# A nanobody against an Arm DNA-binding domain

The binder covered a largely hydrophobic helix face and the neighbouring strands of an Arm DNA-binding domain-containing protein from Enterobacteriaceae. No measurements entered this work; every structure and outcome was predicted.

Target sequence: MKLFRFSKVKIAELPTPEHGQVEYGDTEVNGLRVRVGSSGVKSFCISRKRNGKFIRATLGRFPDLSVDNARAIAMVLLGEVATTGINPNIAKRTNNKAM

Starting nanobody: DVQLVESGGGLVQPGGSLRLSCAASGFTSNLRIMGWFRQAPGKEREFIGAIIVPINIPYYAISERGRFTISRDNSKNTLYLQMNSLRPEDTAVYYCAATSSRPFGGNEPGDYDYWGQGTLVTVSS

Predicted starting complex, target first:
């Protein structure tokens, strides 16, 4: 699976496969992916390995769901940031002592 | 325990707007996700959207295309659903849901631990 740092421009330029789907991984958020179907529809999803099997959940369509928001949602759902802490970019306002 | 109480439902004409509220009380500090679902007569409970707590970033069912907006007020611990351009097919009981777990996806009823009793929205001329 090819990894790159997600951006609106790079995702918009992804090639449409002739059949099936192709997934690309974000280098910023481990487990966040964009899936490109043969129809040209691009969707953000998250992927996690559980008990030796991959599970996936779709978050929404690009570009309606932005890269930044897809990352924020994925970080919470995947647990990449501890339950009280959020990655440095999100946590700067919510890294108050309440967490 | 967390208690959720929806309000704001009622009768509205097609094309109208309505704002639903969901007041959360009890042990709310560990909530991770709050969401809205609806159940039309004879149908299964349908995911509308959810919001990540406390940063208040919303996400919506893939089928949702901009008529509904989810927001949350941290100071009042209240979740909102703003519904615009209402249509008769939006008639349903609307439910607020919440969880302190990290469900994978957060778009299924089984992902949520706490539920309100629902508020009825009727869209009819």
């Amino acid at each position: 699976m090819k990894l790159f740092r997600f951006s609106k421009v790079k995702i918009a330029e992804l090639p449409t496969p002739e059949h099936g789907q192709v997934e690309y991984g974000d280098t910023e958020v481990n487990g966040l992916r964009v899936r490109v179907g043969s129809s040209g529809v691009k969707s953000f999803c998250i992927s996690r390995k559980r008990n030796g099997k991959f599970i996936r959940a779709t978050l929404g369509r690009f570009p309606d769901l932005s890269v930044d928001n897809a990352r924020a949602i994925a970080m919470v759902l995947l647990g990449e940031v501890a339950t009280t802490g959020i990655n440095p970019n999100i946590a700067k306002r919510t890294n108050n002592k309440a967490m | 325990d967390v208690q959720l109480v929806e309000s704001g439902g009622g009768l509205v004409q097609p094309g109208g707007s309505l704002r639903l509220s969901c007041a959360a009380s009890g042990f709310t500090s560990n909530l991770r996700i709050m969401g809205w679902f609806r159940q039309a007569p004879g149908k299964e409970r349908e995911f509308i959207g959810a919001i990540i707590v406390p940063i208040n970033i919303p996400y919506y069912a893939i089928s949702e295309r901009g008529r509904f907006t989810i927001s949350r007020d941290n100071s009042k611990n209240t979740l909102y659903l703003q519904m615009n351009s209402l249509r008769p097919e939006d008639t349903a009981v609307y439910y607020c849901a919440a969880t302190s777990s990290r469900p994978f996806g957060g778009n299924e009823p089984g992902d949520y631990d706490y539920w309100g009793q629902g508020t009825l929205v009727t869209v009819s001329s």

Numbering is sequential along each chain, not by an antibody scheme. Initially, the binder's CDR2 lay on target helix residues N69, I73 and V76, while F104 in CDR3 reached the strands. Each variant was compared with its parent, the best design up to that point.

## CDR2 and its neighbouring loops

Relative to the starting design, I52V with P103F made a far better predicted binder. Binder V52 kept isoleucine's contacts with target I73 and V76. Whereas P103 had grazed target L77, F103 packed against target R50 and I90. The pose shifted, bringing binder I55 onto target A72 and binder N107 onto target A57. The ring plausibly buried more surface, though neither mutation was tested alone. Both were carried forward.

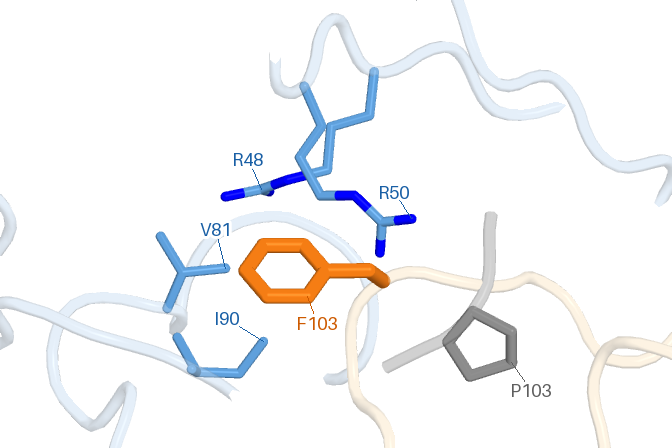
P103F (old side chain gray, new orange) with target R48, R50, V81 and I90 (blue), the old binder overlaid on the new pose. Dashes in these pictures mark polar contacts in a single prediction; only those that persist from model to model count as bonds in the text.

For the I33Y and I57F variant, predicted binding was far weaker than the parent's. Binder I33 had rested on target L77, which tyrosine only brushed. In a different pose, binder F57 kept target I73 but exchanged N69 for L65, I90 and A91. One or both rings may have been too bulky for the helix face.

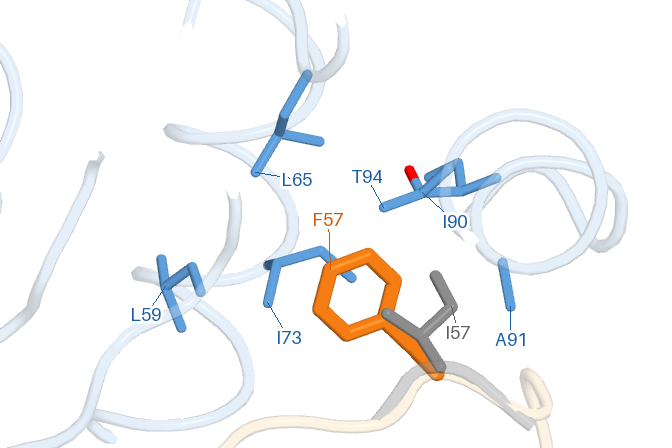
I57F with target L65, I73, I90 and A91, the old binder overlaid on the new pose.

I55F made predicted binding weaker. This binder residue left target A72 for V76, I86 and I90 as the pose shifted, suggesting that the ring could not fit where isoleucine had sat.

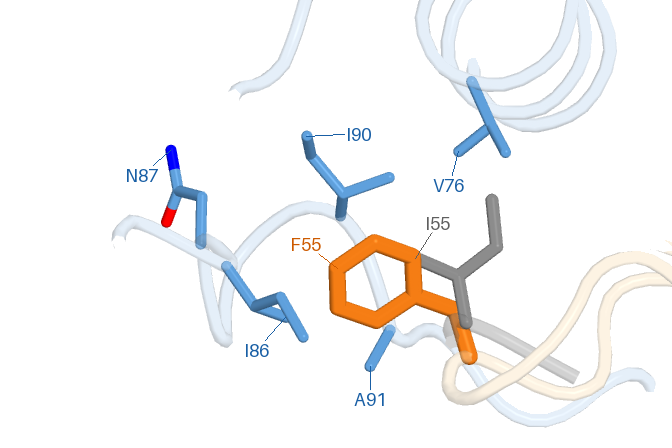
I55F with target V76, I86 and I90, the old binder overlaid on the new pose.

Following R102H and N107V, the target was expected to be bound far worse than by the parent. Binder R102 had skimmed target L77, while binder N107 had packed against target A57 and T58 and hydrogen-bonded to the T58 backbone. Valine's side chain cannot form that bond, but no reliable pose emerged to show the cause.

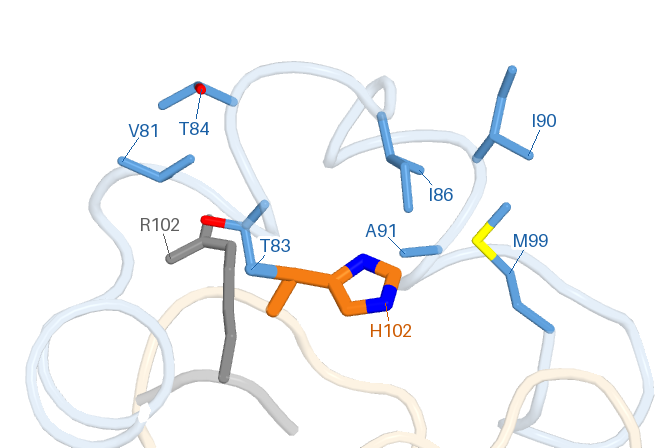
R102H with target V81, T83, I86 and I90.

Compared with the parent, P54S gave a far better predicted binder. Proline had made no lasting target contact, and serine only grazed target V76, although binder I62 gained contact with target S43. Removing proline may have relaxed CDR2; the contacts alone explained little. The mutation was kept.

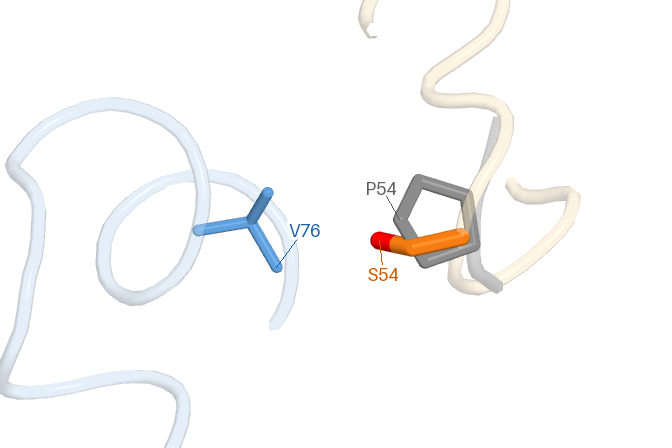
P54S with target V76.

The I57V and G106M variant had far weaker computed binding than the parent. Binder V57 still met target N69 and I73, and M106 reached target L77 where glycine had made no steady contact. However, the pose shifted, binder I33 lost target L77, and binder N107 lost its packing against target A57. Methionine may have competed for surface that was already covered.

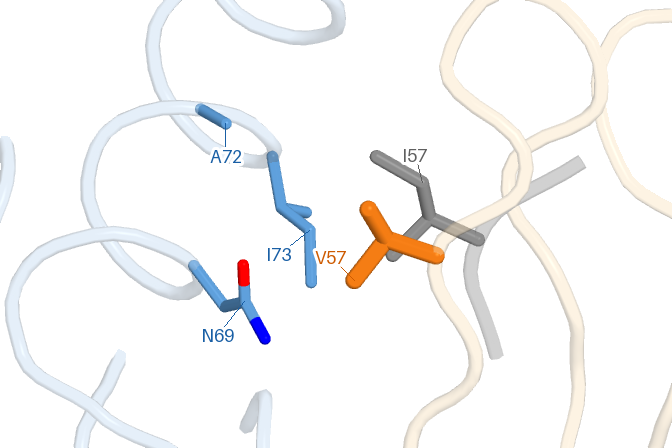
I57V with target N69, A72 and I73.

## CDR3 and the end of CDR2

F104E with N107S made predicted binding far weaker. Binder F104 had leaned on target L77, and binder N107 on target A57 and T58; neither replacement held a steady contact. A charge beside leucine and a shorter reach toward the strand could each have contributed.

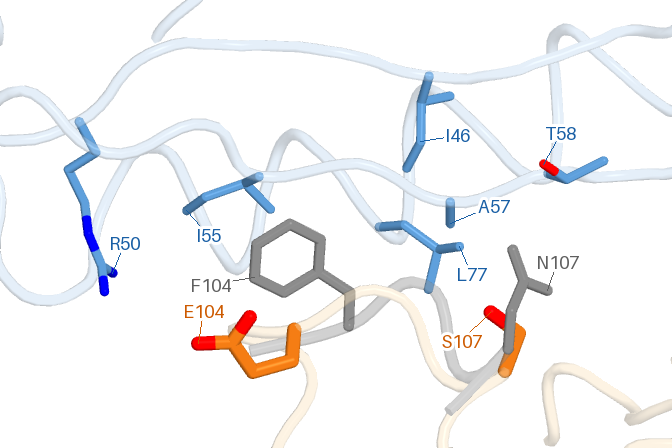
F104E and N107S with target I55, A57, T58 and L77.

After P58I and R102V, the target was predicted to be bound far worse. Binder P58 had only brushed target L65 and I73, and binder R102 target L77. The variant could not be placed with confidence, and such light contacts did not explain the loss.

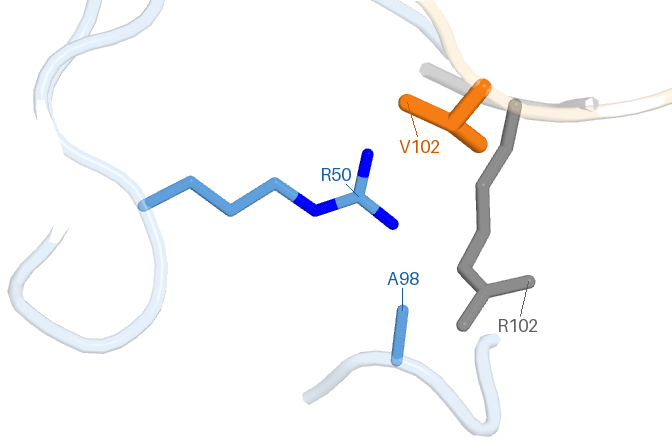
R102V with target R50 and A98, the variant overlaid on the earlier pose.

Relative to the parent, Y59M made a poorer predicted binder. Methionine retained tyrosine's contacts with target L59 and I73 and added L77, but binder N107 stopped packing against target A57. The rigid ring may have supported the interface better than a flexible chain.

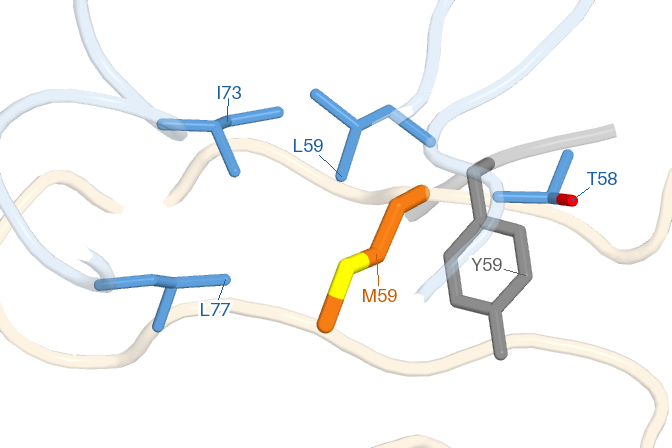
Y59M with target T58, L59, I73 and L77.

For N107H, modelled binding was far weaker than the parent's. Histidine preserved the packing and backbone hydrogen bond with target T58, but lost A57 as the pose shifted. The bond alone was apparently insufficient, and the ring perhaps fitted poorly against the strand.

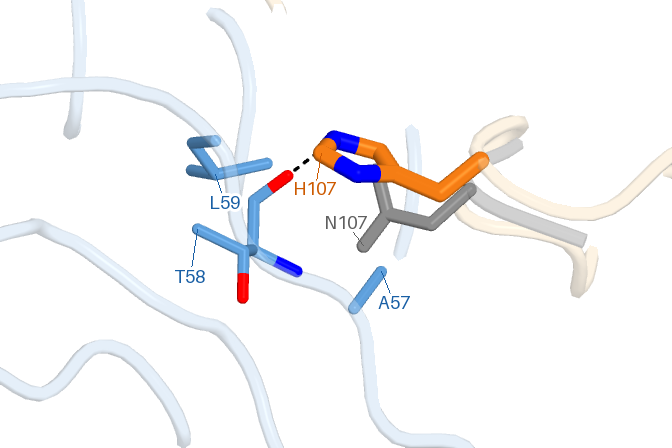
N107H with target A57, T58 and L59.

R102P with F104V made predicted binding stronger. Binder position 102 lost its faint contact with target L77, and V104 merely skimmed target I55 and L77, where phenylalanine had packed against L77. Meanwhile, binder F103 gained target L78. A stiffer loop or a smaller neighbour may have helped that ring settle. Both mutations entered the parent.

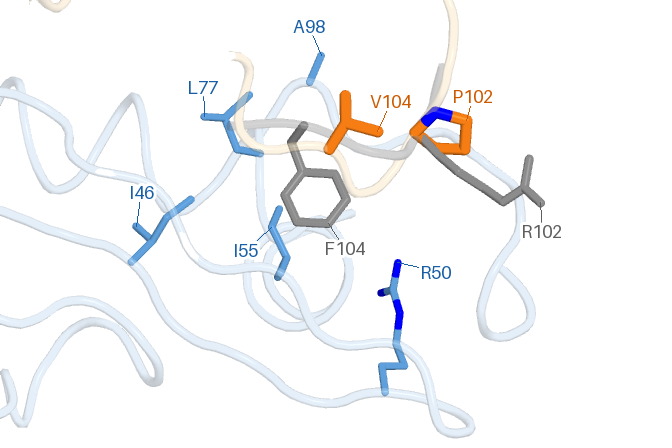
R102P and F104V with target I46, R50, I55 and L77.

## CDR1 at the helix

Following R32W, the target was expected to be bound far worse. Binder R32 had hydrogen-bonded to the backbone of target V76, and the variant yielded no dependable pose. A bulky indole probably could not reproduce the reach of arginine's flexible hydrogen-bond donor.

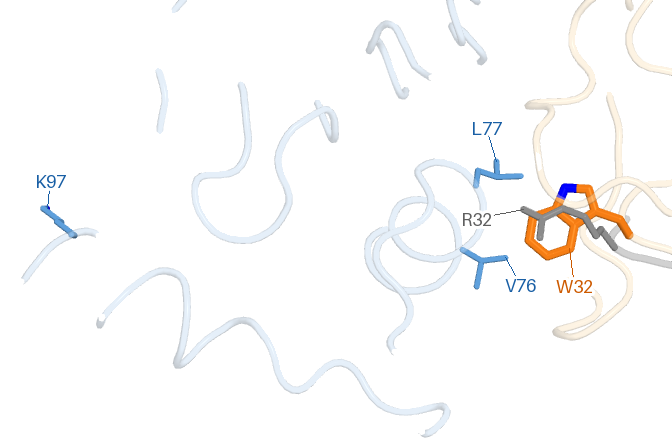
R32W with target V76, L77 and K97.

## CDR3 against the strands

Against the parent, G105L produced a poorer predicted binder. Glycine had lightly touched target I55, A57 and L77; leucine pressed against target I46, I55, R56 and A57. The pose shifted, binder F103 lost target I55 and L78, and binder N107 moved its hydrogen bond from the backbone of target T58 to that of R56. Filling this space seemed to dislodge the neighbours.

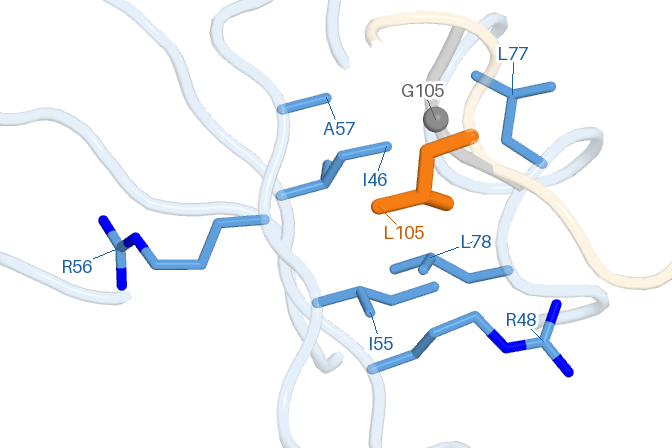
G105L with target I46, I55, R56 and A57.

The G105L and N107D variant had far weaker predicted binding than the parent. No trustworthy pose remained. Besides adding bulk at binder position 105, it replaced the amide bonded to target T58 with a carboxylate, which may have been costly to bury.

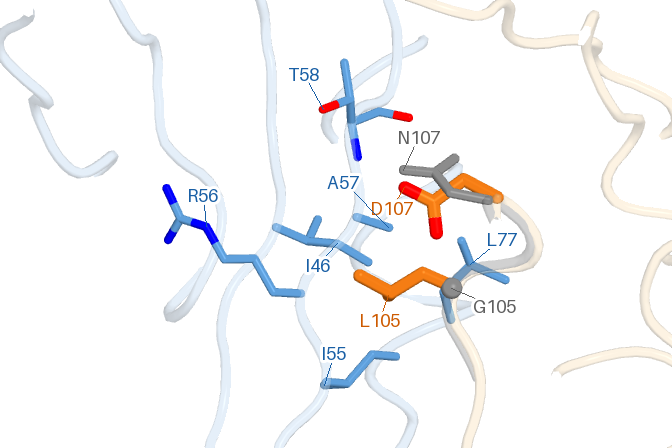
G105L and N107D with target I55, A57 and T58, the variant overlaid on the earlier pose.

F103V with V104P made computed binding weaker. Binder F103 had nestled among target R48, R50, K53, I55 and L78, whereas valine held none of them. Binder P104 met target I55 more firmly than V104 had, but the pose shifted and binder V52 lost target L77. Losing the ring was a likely cost, since aromatic faces suit both aliphatic and cationic neighbours.

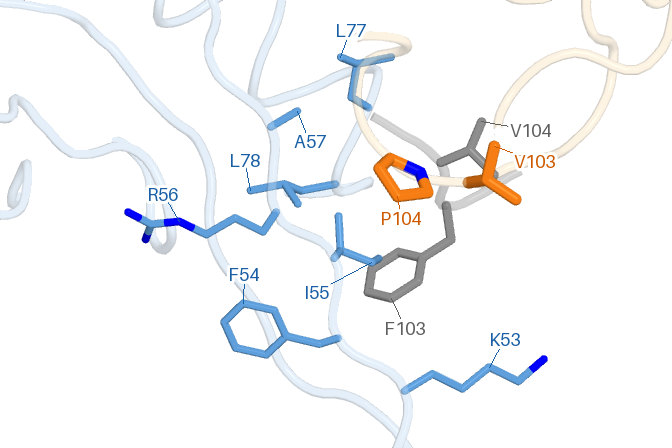
F103V and V104P with target K53, I55, L77 and L78.

After F103Q and G105W, the target was predicted to be bound far worse. Binder Q103 kept only glancing contacts with target R48 and R50. Tryptophan spread across the strands to target L77 and L78, hydrogen-bonding to the L77 backbone. The pose shifted, and binder V52, R65 and N107 lost, respectively, target I73, R61 and the T58 bond. The new packing apparently could not compensate.

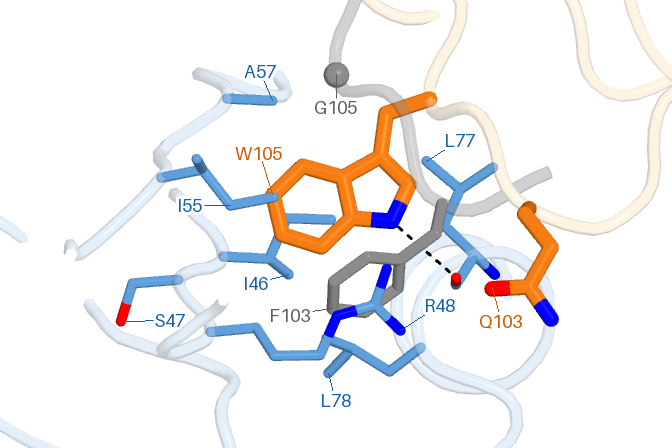
G105W and F103Q with target R48, I55, A57, L77 and L78.

Relative to the parent, P58A with N107I made a roughly equivalent predicted binder. Alanine, like proline, grazed target L65 and I73. Binder I107 kept target A57 without the T58 hydrogen bond, while binder F103 gained target F54 and binder V52 lost target L77. The bond thus appeared dispensable in this combination. The parent was retained.

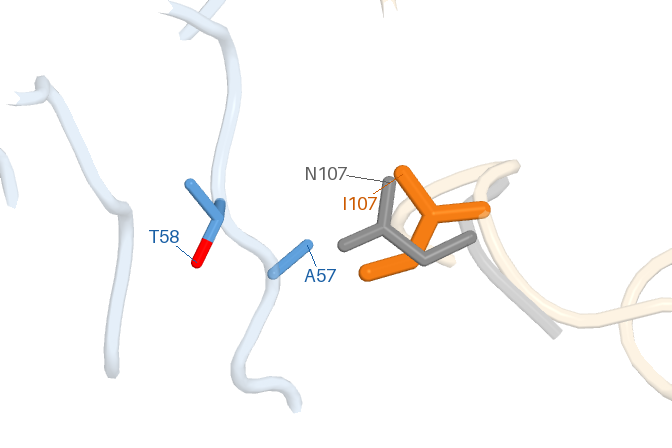
N107I with target A57 and T58.

For the G105V and N107S variant, predicted binding was far weaker than the parent's. Valine lodged against target I46 and A57, while serine lacked the T58 bond and scarcely reached A57. The pose shifted and binder F103 lost target I55, echoing G105L, though either mutation could have contributed.

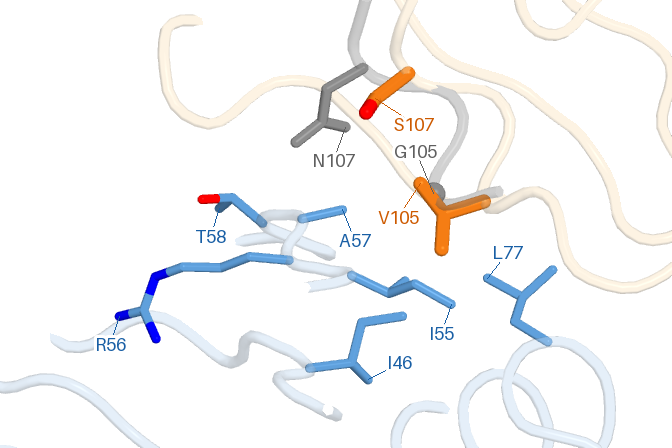
G105V and N107S with target I46, I55, A57 and T58.

## The whole interface

The best design carried I52V, P54S, R102P, P103F and F104V. It was predicted to bind far better than the start, with a confidently modelled interface.

Final sequence: DVQLVESGGGLVQPGGSLRLSCAASGFTSNLRIMGWFRQAPGKEREFIGAIVVSINIPYYAISERGRFTISRDNSKNTLYLQMNSLRPEDTAVYYCAATSSPFVGGNEPGDYDYWGQGTLVTVSS

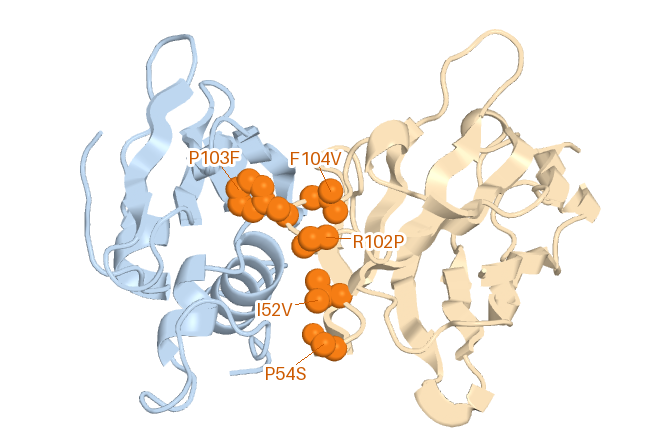
The final complex, with the target pale blue, the binder pale orange and side chains differing from the start as orange spheres.

On the target helix, the predictions favored aliphatic binder residues I33, V52, I55 and I57, together with aromatic Y59, covering the patch around target I73, V76 and L77. They preferred serine to proline at binder position 54, and arginine at 32, bonded to the target V76 backbone.

On the strands, they favored a binder with an aromatic ring at 103, among target R48, R50, K53 and I55, flanked by proline and valine. Binder position 107 did best when packed against target A57, as asparagine or, alongside P58A, isoleucine. Framework residues Y60 and I62 added backbone hydrogen bonds along target L59 to R61, though neither was varied.

The predictions argued against phenylalanine at binder position 55, tryptophan at 32, methionine at 59, histidine at 107 and bulk in place of G105. Paired mutations also cast doubt on rings at 33 and 57, methionine at 106 and acidic residues at 104 and 107. Extra contacts generally brought no predicted benefit when they displaced existing ones.